Mutating a nanobody against a cyclin-like protein from Cantharellus anzutake

The surface that the binder covers on this cyclin-like protein is a mix of helices and loops. Acidic and aromatic side chains stand out from the helices, and a long, proline-rich loop runs beside a shorter one. The binder is a 125-residue nanobody that reaches this surface with its three variable loops, CDR1, CDR2 and CDR3. All structures here are modeled, and every effect on binding is a prediction drawn from them rather than a measurement.

Target sequence, possibly a single domain of the protein: MPANYPVRNLPSSLMPQDCHNIRLLRLVSLPVTYEMISYIAWISESIVCDGDYSLPTPEPPGSPEIPDLEDFITHVCTRSNVYTATLLCVVIYLNRLRARMPTLASAAPGTPHRLFIASLIVAAKYLNDCAPKNIHWMFCANNLFDLREINLMEKQMLFLLDFKLSFTEREALMDWAPLL

Starting binder sequence: QVQLVESGGGVVQPGRSLRLSCAASGSISHIRYSGWYRQAPGKQRELVASIDFPGINKNYADSVKGRFTISRDNSKNTMYLQMNSLKPEDTAVYYCYAVKARLTYYNTRIVTNYWGQGTQVTVSS

Structure prediction before any mutation:
Amino acid sequence: MPANYPVRNLPSSLMPQDCHNIRLLRLVSLPVTYEMISYIAWISESIVCDGDYSLPTPEPPGSPEIPDLEDFITHVCTRSNVYTATLLCVVIYLNRLRARMPTLASAAPGTPHRLFIASLIVAAKYLNDCAPKNIHWMFCANNLFDLREINLMEKQMLFLLDFKLSFTEREALMDWAPLL
Amino acid sequence: QVQLVESGGGVVQPGRSLRLSCAASGSISHIRYSGWYRQAPGKQRELVASIDFPGINKNYADSVKGRFTISRDNSKNTMYLQMNSLKPEDTAVYYCYAVKARLTYYNTRIVTNYWGQGTQVTVSS
């Protein structure tokens, strides 16, 4: 059965102007799914740590102060009522980073969460004239990052993307392929 | 936490085909990697095929390349191994496995492995 993620109707106008592929239009029209969230988590983790899964690693003691990444993504999507097209745009931005930065071996704690929220803010503001302000995103992220941090993360993400926020149908077909 | 149940094993003649299934249930979030191992009598368990979560990267043992195909249906939480052109040396108990992985606060990986109970495949002339 599909996961119980929040459902948002998406205007078809959020697809790239040149998109004629029916599979992409159908994907953008779906509600946010667990598969989308899990794929974004996988990409975000791959930027930070791209290692061999074949060896067991002991579970660390105690609970860390940072939430599980899939739970964090789910929570932010729920609170922000994000459009599926906006979330799928995050896939494209994070894959661009993954291609340029295969491993951030000394990444600060919580880097996958930072990459997600920063790319989501950038995507939302690019795709929506009425995107929420950064204090709203701080609330959606359950105050894991303060406003100063969120403002900085947005600026850093824009820099990392070379301020190139548009994408082609070919890019979407490639990057969204696991979801099609 | 995760239960893996194999099916599809049996006795077949050389050259025939079998399809193994591995259904996952329980707490299946964070499964990032899965696959099949096999163990023939008197031999060590060996990797047969593996697939990552997105289904993009697939790996096969040299002895099965071109004959076996791994695939996954995430809607059913089920992984498959299509075994074509079976040979007597393919006779073994086939185990499915799955790996849960998540990152710690310090960006180190927590990995937990899960194993099925195995299904017998016998290829005899």

Numbering runs sequentially along each chain and follows no antibody scheme. Mutations are always in the binder. Each trial is built on and compared with the working design, meaning the best design so far.

In trial 1, the binder bearing p.Ile56Ala is predicted to stick to the target less well than the working design. Ile56, in CDR2, rests against the target's Pro178. Alanine probably lacks the reach for that nonpolar contact, but the variant cannot be placed reliably on the target, so its contacts are unknown. Ile56 stays.

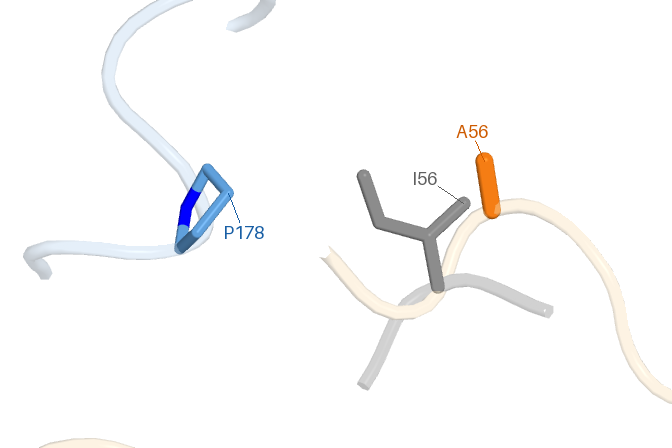
Position 56 in p.Ile56Ala near Pro178, with the old side chain gray, the new one orange and target residues blue. Here and below, any dashes link polar atoms that lie close in one sampled model; the text counts only contacts that most of the models share.

In trial 2 of our computational screen, p.Leu103Tyr + p.Thr104Ala + p.Tyr105Ala is predicted to weaken binding greatly. In this stretch of CDR3, Leu103 lies against target Glu45 and Cys49, Thr104 against Pro60, and Tyr105 against Pro64, Ile66 and Pro109. The variant has no dependable bound structure. Added bulk at 103 and lost packing at 104 and 105 are all plausible causes that this trial cannot separate. None is kept.

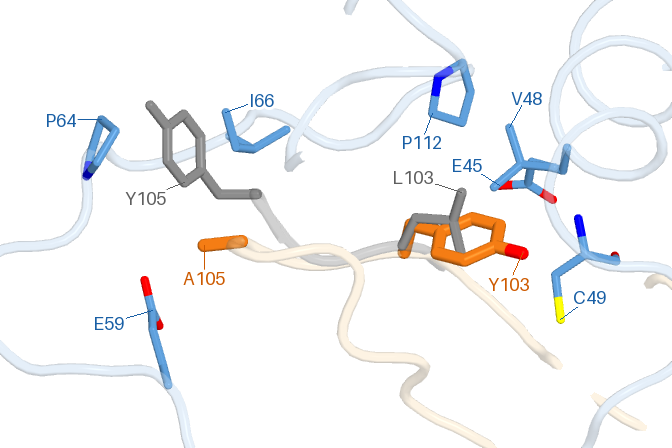
The p.Leu103Tyr and p.Tyr105Ala sites, with target residues including Glu45, Cys49, Pro64 and Ile66.

The p.Ser29Arg variant of trial 3 looks, by prediction, like a far better binder than the working design. Ser29, in CDR1, only grazes target Tyr34 and Glu70, whereas arginine forms salt bridges with Asp68, Glu70 and Asp71. A long, positive side chain appears to suit this acidic cluster. In CDR3, Val111 gains packing on target Tyr53, and Thr104 comes off Pro60. This variant becomes the working design.

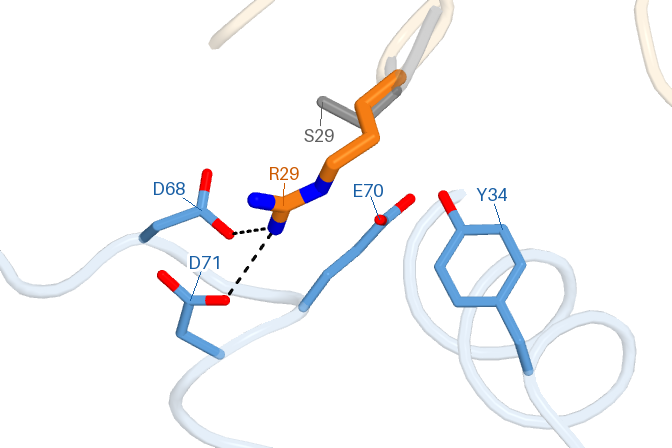
The p.Ser29Arg site beside target Tyr34, Asp68, Glu70 and Asp71.

If p.Asn107Gly is tested, as in trial 4, it is expected to come out far behind the working design. Asn107, in CDR3, packs against target Val48 and hydrogen bonds to the backbone of Ala107 and Ala108. Glycine makes no lasting contact. The binder's Tyr105 trades target Pro64 for Gly110 and His113, while Leu103 and Arg109 lose contacts with target Cys49. The asparagine seems to anchor the surrounding loop, and it is retained.

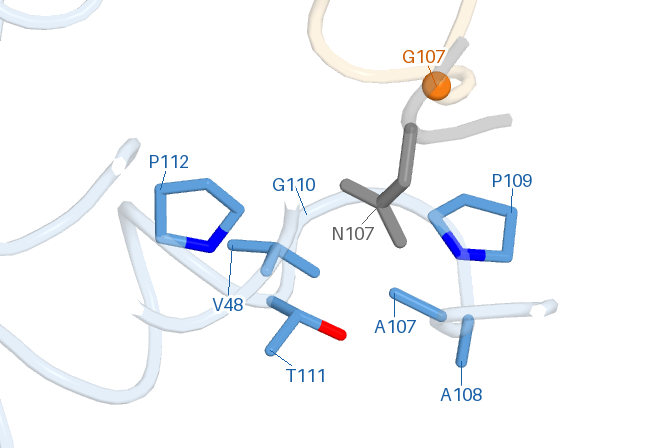
The p.Asn107Gly site with target Val48 and the stretch from Ala107 to Pro112.

With p.Asn107Tyr in trial 5, the predicted hold of the binder on the target loosens sharply. No trustworthy complex emerges. A large ring probably cannot fit where the small amide meets the target's backbone. Together with the glycine result, this suggests that both size and hydrogen bonding matter here. Asn107 stays.

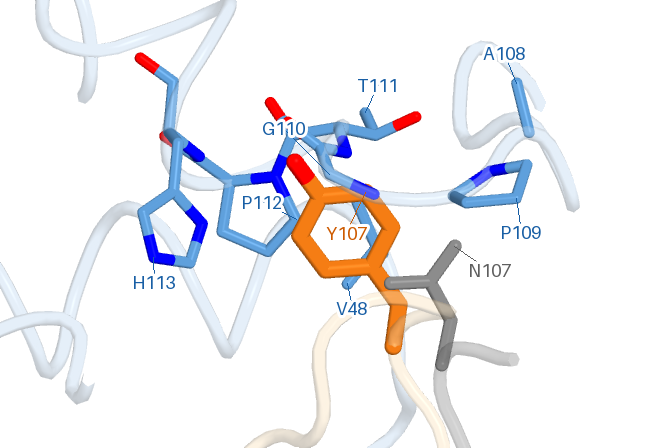
The p.Asn107Tyr variant laid onto the earlier design's pose, near target Val48 and Ala108 to His113.

In trial 6, the binder bearing p.Pro54Arg + p.Ile56Ser is predicted to stick much less well than the working design. Pro54 nestles against target Tyr39, Trp42 and Pro178, and Ile56 now touches both Trp42 and Pro178. The variant's position on the target is uncertain. Charged and polar side chains are likely poor partners for this patch of rings, and removing proline may also relax CDR2, though neither mutation can be blamed alone. Both are dropped.

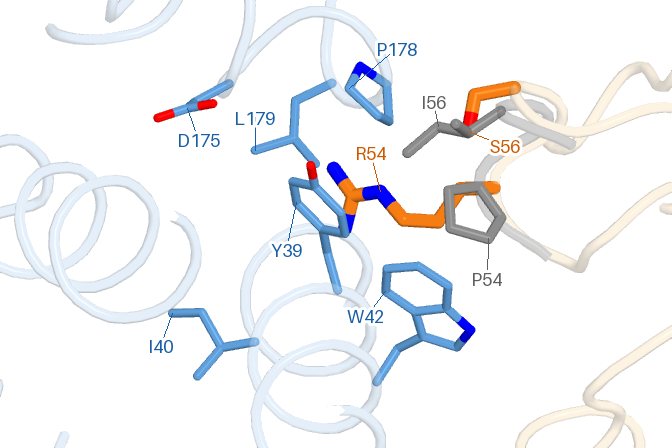
The p.Pro54Arg + p.Ile56Ser variant laid onto the earlier design's pose, near target Tyr39, Trp42 and Pro178.

In trial 7, the screen predicts that p.Arg32Asn weakens binding greatly. Arg32, in CDR1, forms salt bridges with target Glu45 and Glu70 while lying against Trp42 and Tyr53. The shorter, neutral asparagine keeps only the Tyr53 contact. Losing the charge between the glutamates is the likely cost, and Arg32 remains.

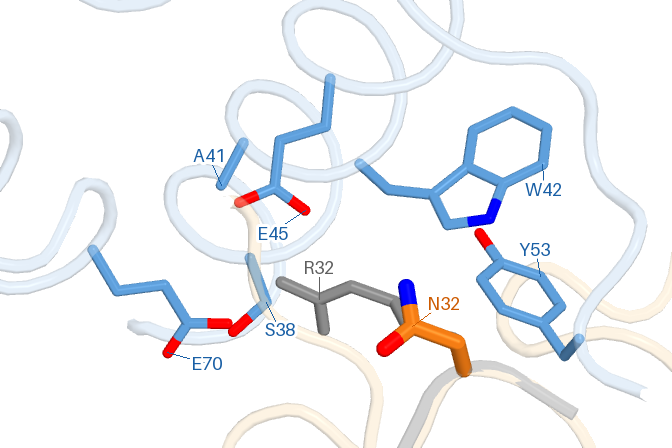
The p.Arg32Asn site among target Trp42, Glu45, Tyr53 and Glu70.

The p.Asp52Glu + p.Leu103Ser + p.Ile110Ala variant of trial 8 looks like a much worse binder than the working design in the models. The binder's Asp52, in CDR2, merely brushes target Trp42, while Leu103 packs against target Glu45 and Cys49, and Ile110 against Glu59. No reliable arrangement is found for the variant. Shrinking the CDR3 side chains plausibly removes useful packing, but the longer acid at 52 may contribute too. The working design is unchanged.

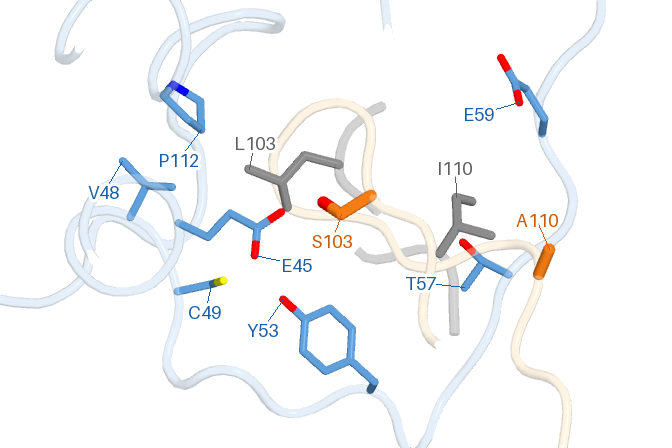
The p.Leu103Ser and p.Ile110Ala sites, with target residues including Glu45, Cys49 and Glu59.

If p.Phe53Leu is tested, as in trial 9, it is predicted to finish well behind the working design. The binder's Phe53, in CDR2, lies on a target helix at Ser38, Tyr39 and Trp42. Leucine is also hydrophobic, yet the variant cannot be positioned with confidence, and the contacts do not explain so large a drop. The mutation is discarded.

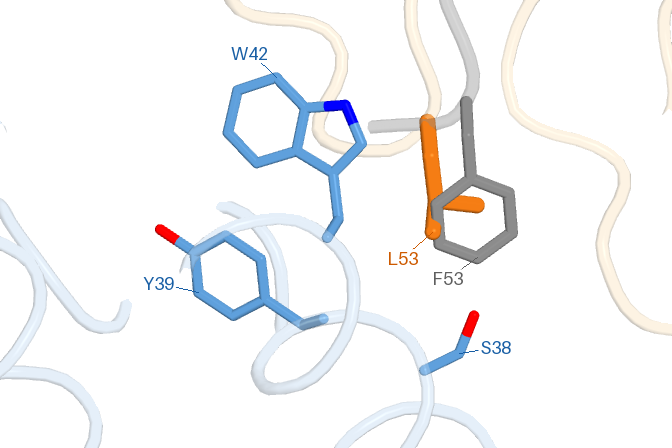
The p.Phe53Leu site next to target Ser38, Tyr39 and Trp42.

With p.Arg29Ser + p.Ala101Ser + p.Ile110Val in trial 10, the modeled hold on the target loosens greatly. Serine at 29 gives up the salt bridges to target Asp68, Glu70 and Asp71. In CDR3, Ser101 still meets target Tyr53 and Val110 still meets Glu59. The binder's Arg32 exchanges its salt bridge to Glu45 for a hydrogen bond to Ser38, and Leu103 adds contacts with Val48 and, through its own backbone, Glu45. Since trial 3 isolates the effect of Arg29, its removal is the likeliest cause. None of these mutations is carried forward.

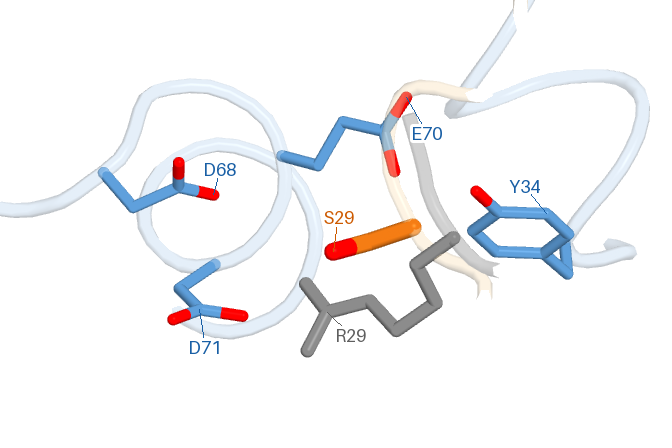
The p.Arg29Ser site with target Tyr34, Asp68, Glu70 and Asp71.

In trial 11, the binder bearing p.Leu103Asp is expected to stick far less well than the working design. Leucine offers a nonpolar surface to target Glu45 and Cys49. Aspartate would replace it with a negative charge next to the glutamate, a probable source of repulsion, although the modeled complex is too uncertain to show this. Leu103 stays.

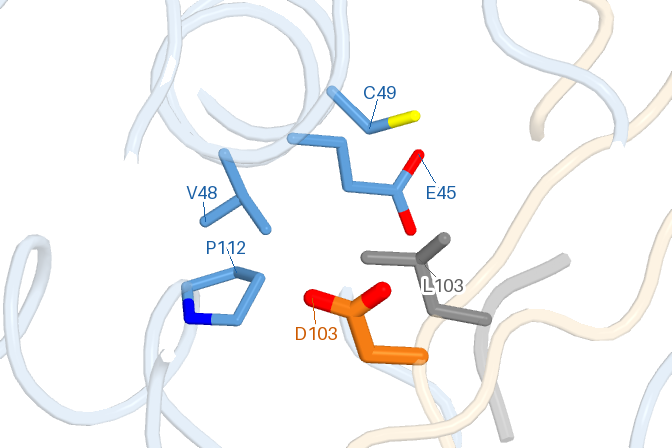
The p.Leu103Asp site near target Glu45, Val48, Cys49 and Pro112.

In trial 12 of the screen, p.His30Gly + p.Tyr33Arg + p.Asn113Gln is predicted to strengthen binding. In CDR1, His30 hydrogen bonds to target Asp68 and leans on Glu70, whereas Gly30 uses its backbone to bond with Tyr34. Arg33 packs against target Tyr53 as the tyrosine did. In CDR3, Asn113 has no steady partner, but the longer glutamine reaches the backbone of target Ser54 and packs against Pro56.

Elsewhere, the binder's Arg29 swaps target Asp68 for a hydrogen bond to Thr74, its Phe53 leaves Trp42, and its Arg109 trades a bond to the Cys49 backbone for packing on Gly51. The reach of Gln113 and the added positive charge may both help, but no single mutation can be credited. All three enter the working design.

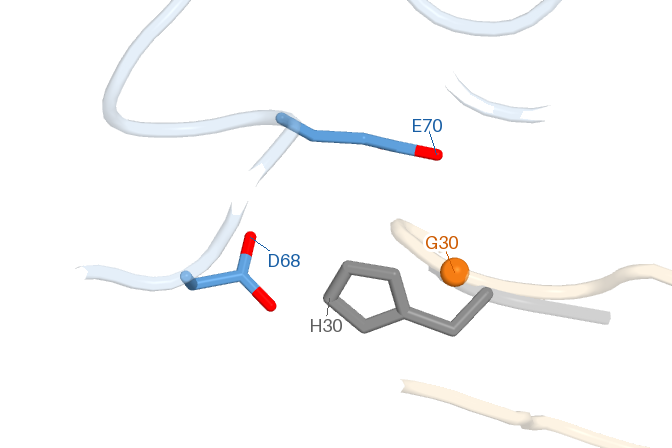
The p.His30Gly site beside target Asp68 and Glu70.

The p.Val111Tyr variant of trial 13 looks like a worse binder than the working design, as computed. Val111, in CDR3, fits against target Tyr53, Pro56 and Thr57 and pairs backbone to backbone with Thr57. Tyrosine keeps Pro56, adds Leu55 and bonds to the backbone of Ser54 and Leu55, but loses Tyr53 and Thr57. The binder's Arg109 gains a salt bridge to Glu45 and leaves Gly51. The new contacts apparently do not repay the close fit of valine, which is retained.

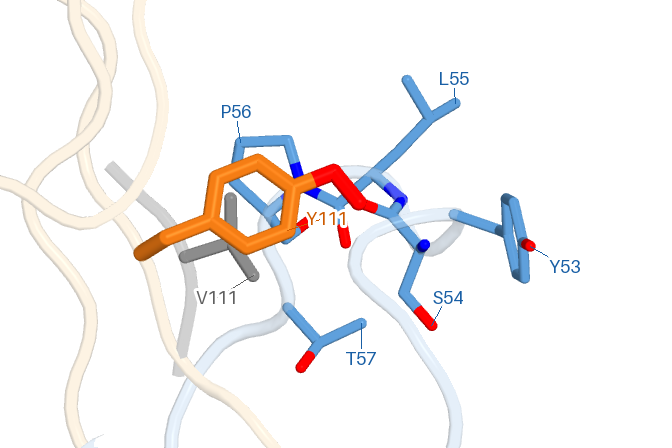
The p.Val111Tyr site along the target loop from Tyr53 to Thr57.

If p.Gly30Asn + p.Ile110Val is tested, as in trial 14, it is predicted to come out ahead of the working design. Asn30 keeps the backbone hydrogen bond to target Tyr34, adds another to Glu70, and bonds to Asp68 through its side chain. Val110 rests on target Glu59 just as isoleucine did. The new contacts point to Asn30 as the source of the gain, though it is not tried alone. Both mutations are carried forward.

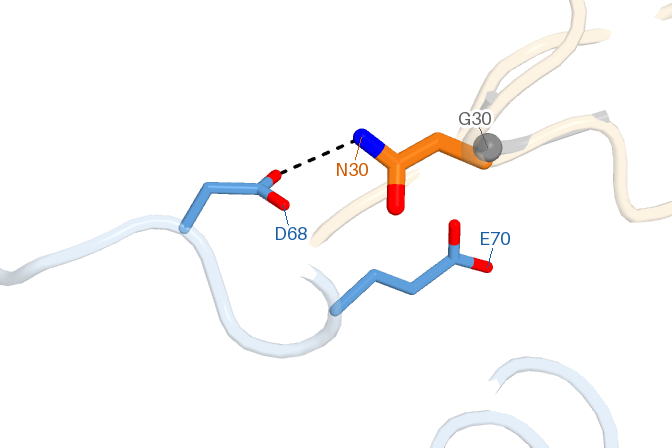
The p.Gly30Asn site with target Asp68 and Glu70.

With p.Tyr105Phe in trial 15, the binder's hold is predicted to loosen markedly. Tyr105 packs against target Pro64, Ile66 and Pro109, and its backbone bonds to that of Gly110. Phenylalanine lacks only the hydroxyl, yet it yields no dependable complex. None of the tyrosine's contacts clearly needs that group, so the result is unexplained. Tyr105 stays.

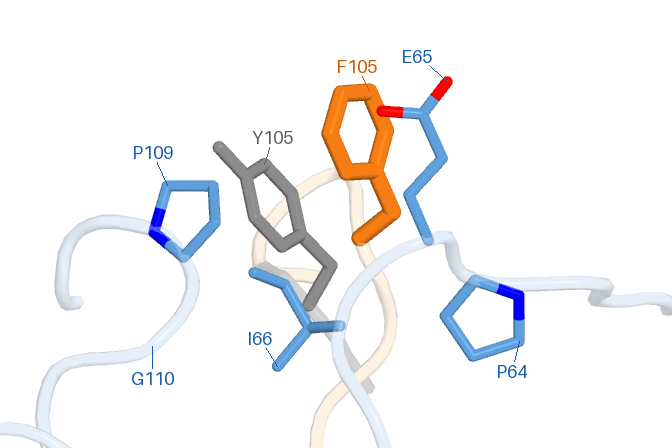
The p.Tyr105Phe site among target Pro64, Glu65, Ile66, Pro109 and Gly110.

In trial 16, the binder bearing p.Arg32His is predicted to stick far less well than the working design. Histidine packs against target Trp42 and Tyr53 but forms neither of arginine's salt bridges to Glu45 and Glu70. Other contacts go as well: binder Asn30 with target Tyr34, Ile56 with Trp42, and Arg109 with Asp50. Like asparagine, histidine is short and largely uncharged, which suggests that packing cannot substitute for charge here. Arg32 is kept.

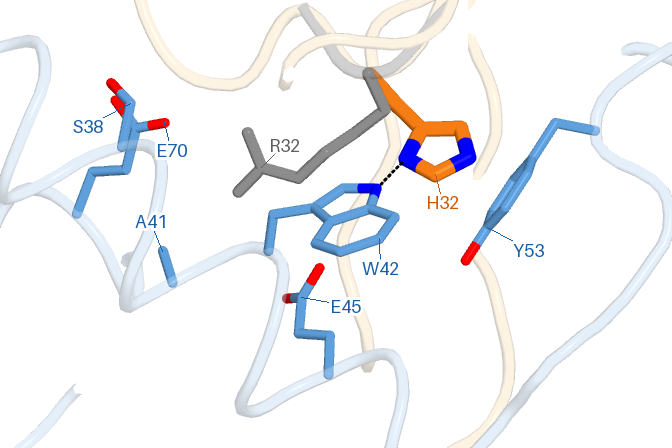
The p.Arg32His site surrounded by target Trp42, Glu45, Tyr53 and Glu70.

In trial 17, the screen predicts weaker binding for p.Arg29Ser + p.Leu103Val, so the pair is not kept. Arg29 by now lies against target Tyr34 and forms salt bridges with Asp68 and Asp71, while serine makes only glancing contact. Val103 keeps target Glu45 and Cys49 and adds Val48 and Pro112. The binder's Arg32 gains packing on Trp42, and Arg109 packs against Asp50 and bonds to its backbone. The lost salt bridges probably drive the decline; valine may be tolerated, but its own effect is unknown.

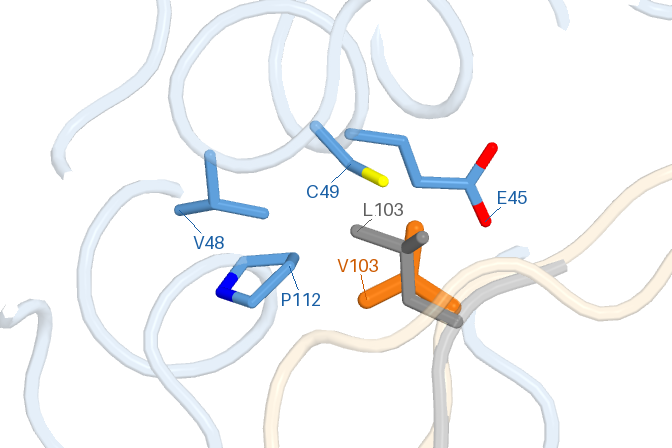
The p.Leu103Val site with target Glu45, Val48, Cys49 and Pro112.

The p.Phe53Ser variant of trial 18 looks, in the models, like a better binder than the working design. Phe53 packs against target Ser38 and Tyr39, whereas serine only skims Trp42. Lost contacts do not explain a gain. A small residue may let CDR2 settle more comfortably against the helix, which leucine might not allow, but leucine was tried in an earlier background and this remains a guess. The mutation is kept.

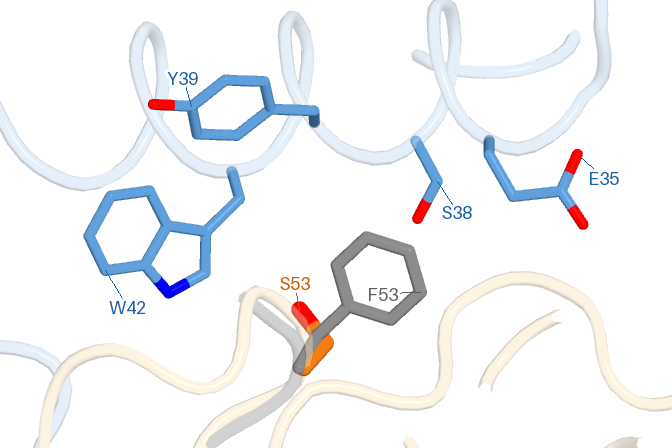
The p.Phe53Ser site near target Glu35, Ser38, Tyr39 and Trp42.

This variant is the best design overall. It differs from the start by p.Ser29Arg + p.His30Asn + p.Tyr33Arg + p.Phe53Ser + p.Ile110Val + p.Asn113Gln and is predicted to bind far better, with a confidently modeled interface.

Final binder sequence: QVQLVESGGGVVQPGRSLRLSCAASGSIRNIRRSGWYRQAPGKQRELVASIDSPGINKNYADSVKGRFTISRDNSKNTMYLQMNSLKPEDTAVYYCYAVKARLTYYNTRVVTQYWGQGTQVTVSS

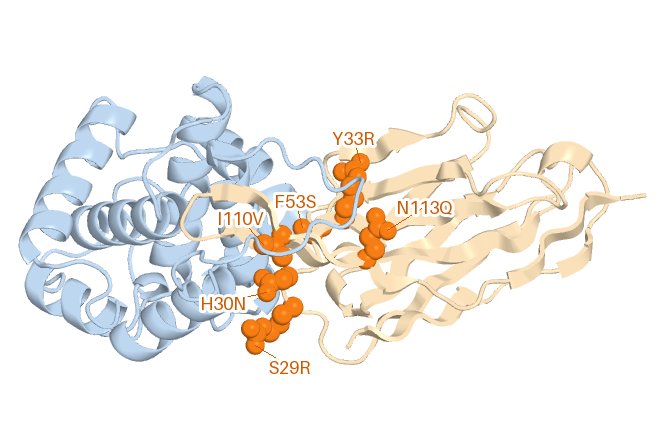
The whole final complex, with the target pale blue, the binder pale orange and side chains that differ from the start shown as orange spheres.

Against this target, the predictions most clearly favor long, positive side chains in CDR1: Arg29 facing the target's Asp68 and Asp71, and Arg32 between its Glu45 and Glu70. Asn30 adds hydrogen bonds to the same region. In CDR2, they favor nonpolar Pro54 and Ile56 against the target's Tyr39, Trp42 and Pro178 patch, with a small serine at binder position 53.

In CDR3, they favor an aliphatic residue at 103, tyrosine at 105 among the target's prolines, and asparagine at 107 bonding to the target's backbone. Compact Val111 fits the target loop from Tyr53 to Thr57, and Gln113 reaches the same loop, although its benefit is not isolated. The predictions argue against short or neutral replacements for Arg29 and Arg32, trimming Ile56, leucine at 53, an acid at 103, phenylalanine at 105, glycine or a large ring at 107, and tyrosine at 111.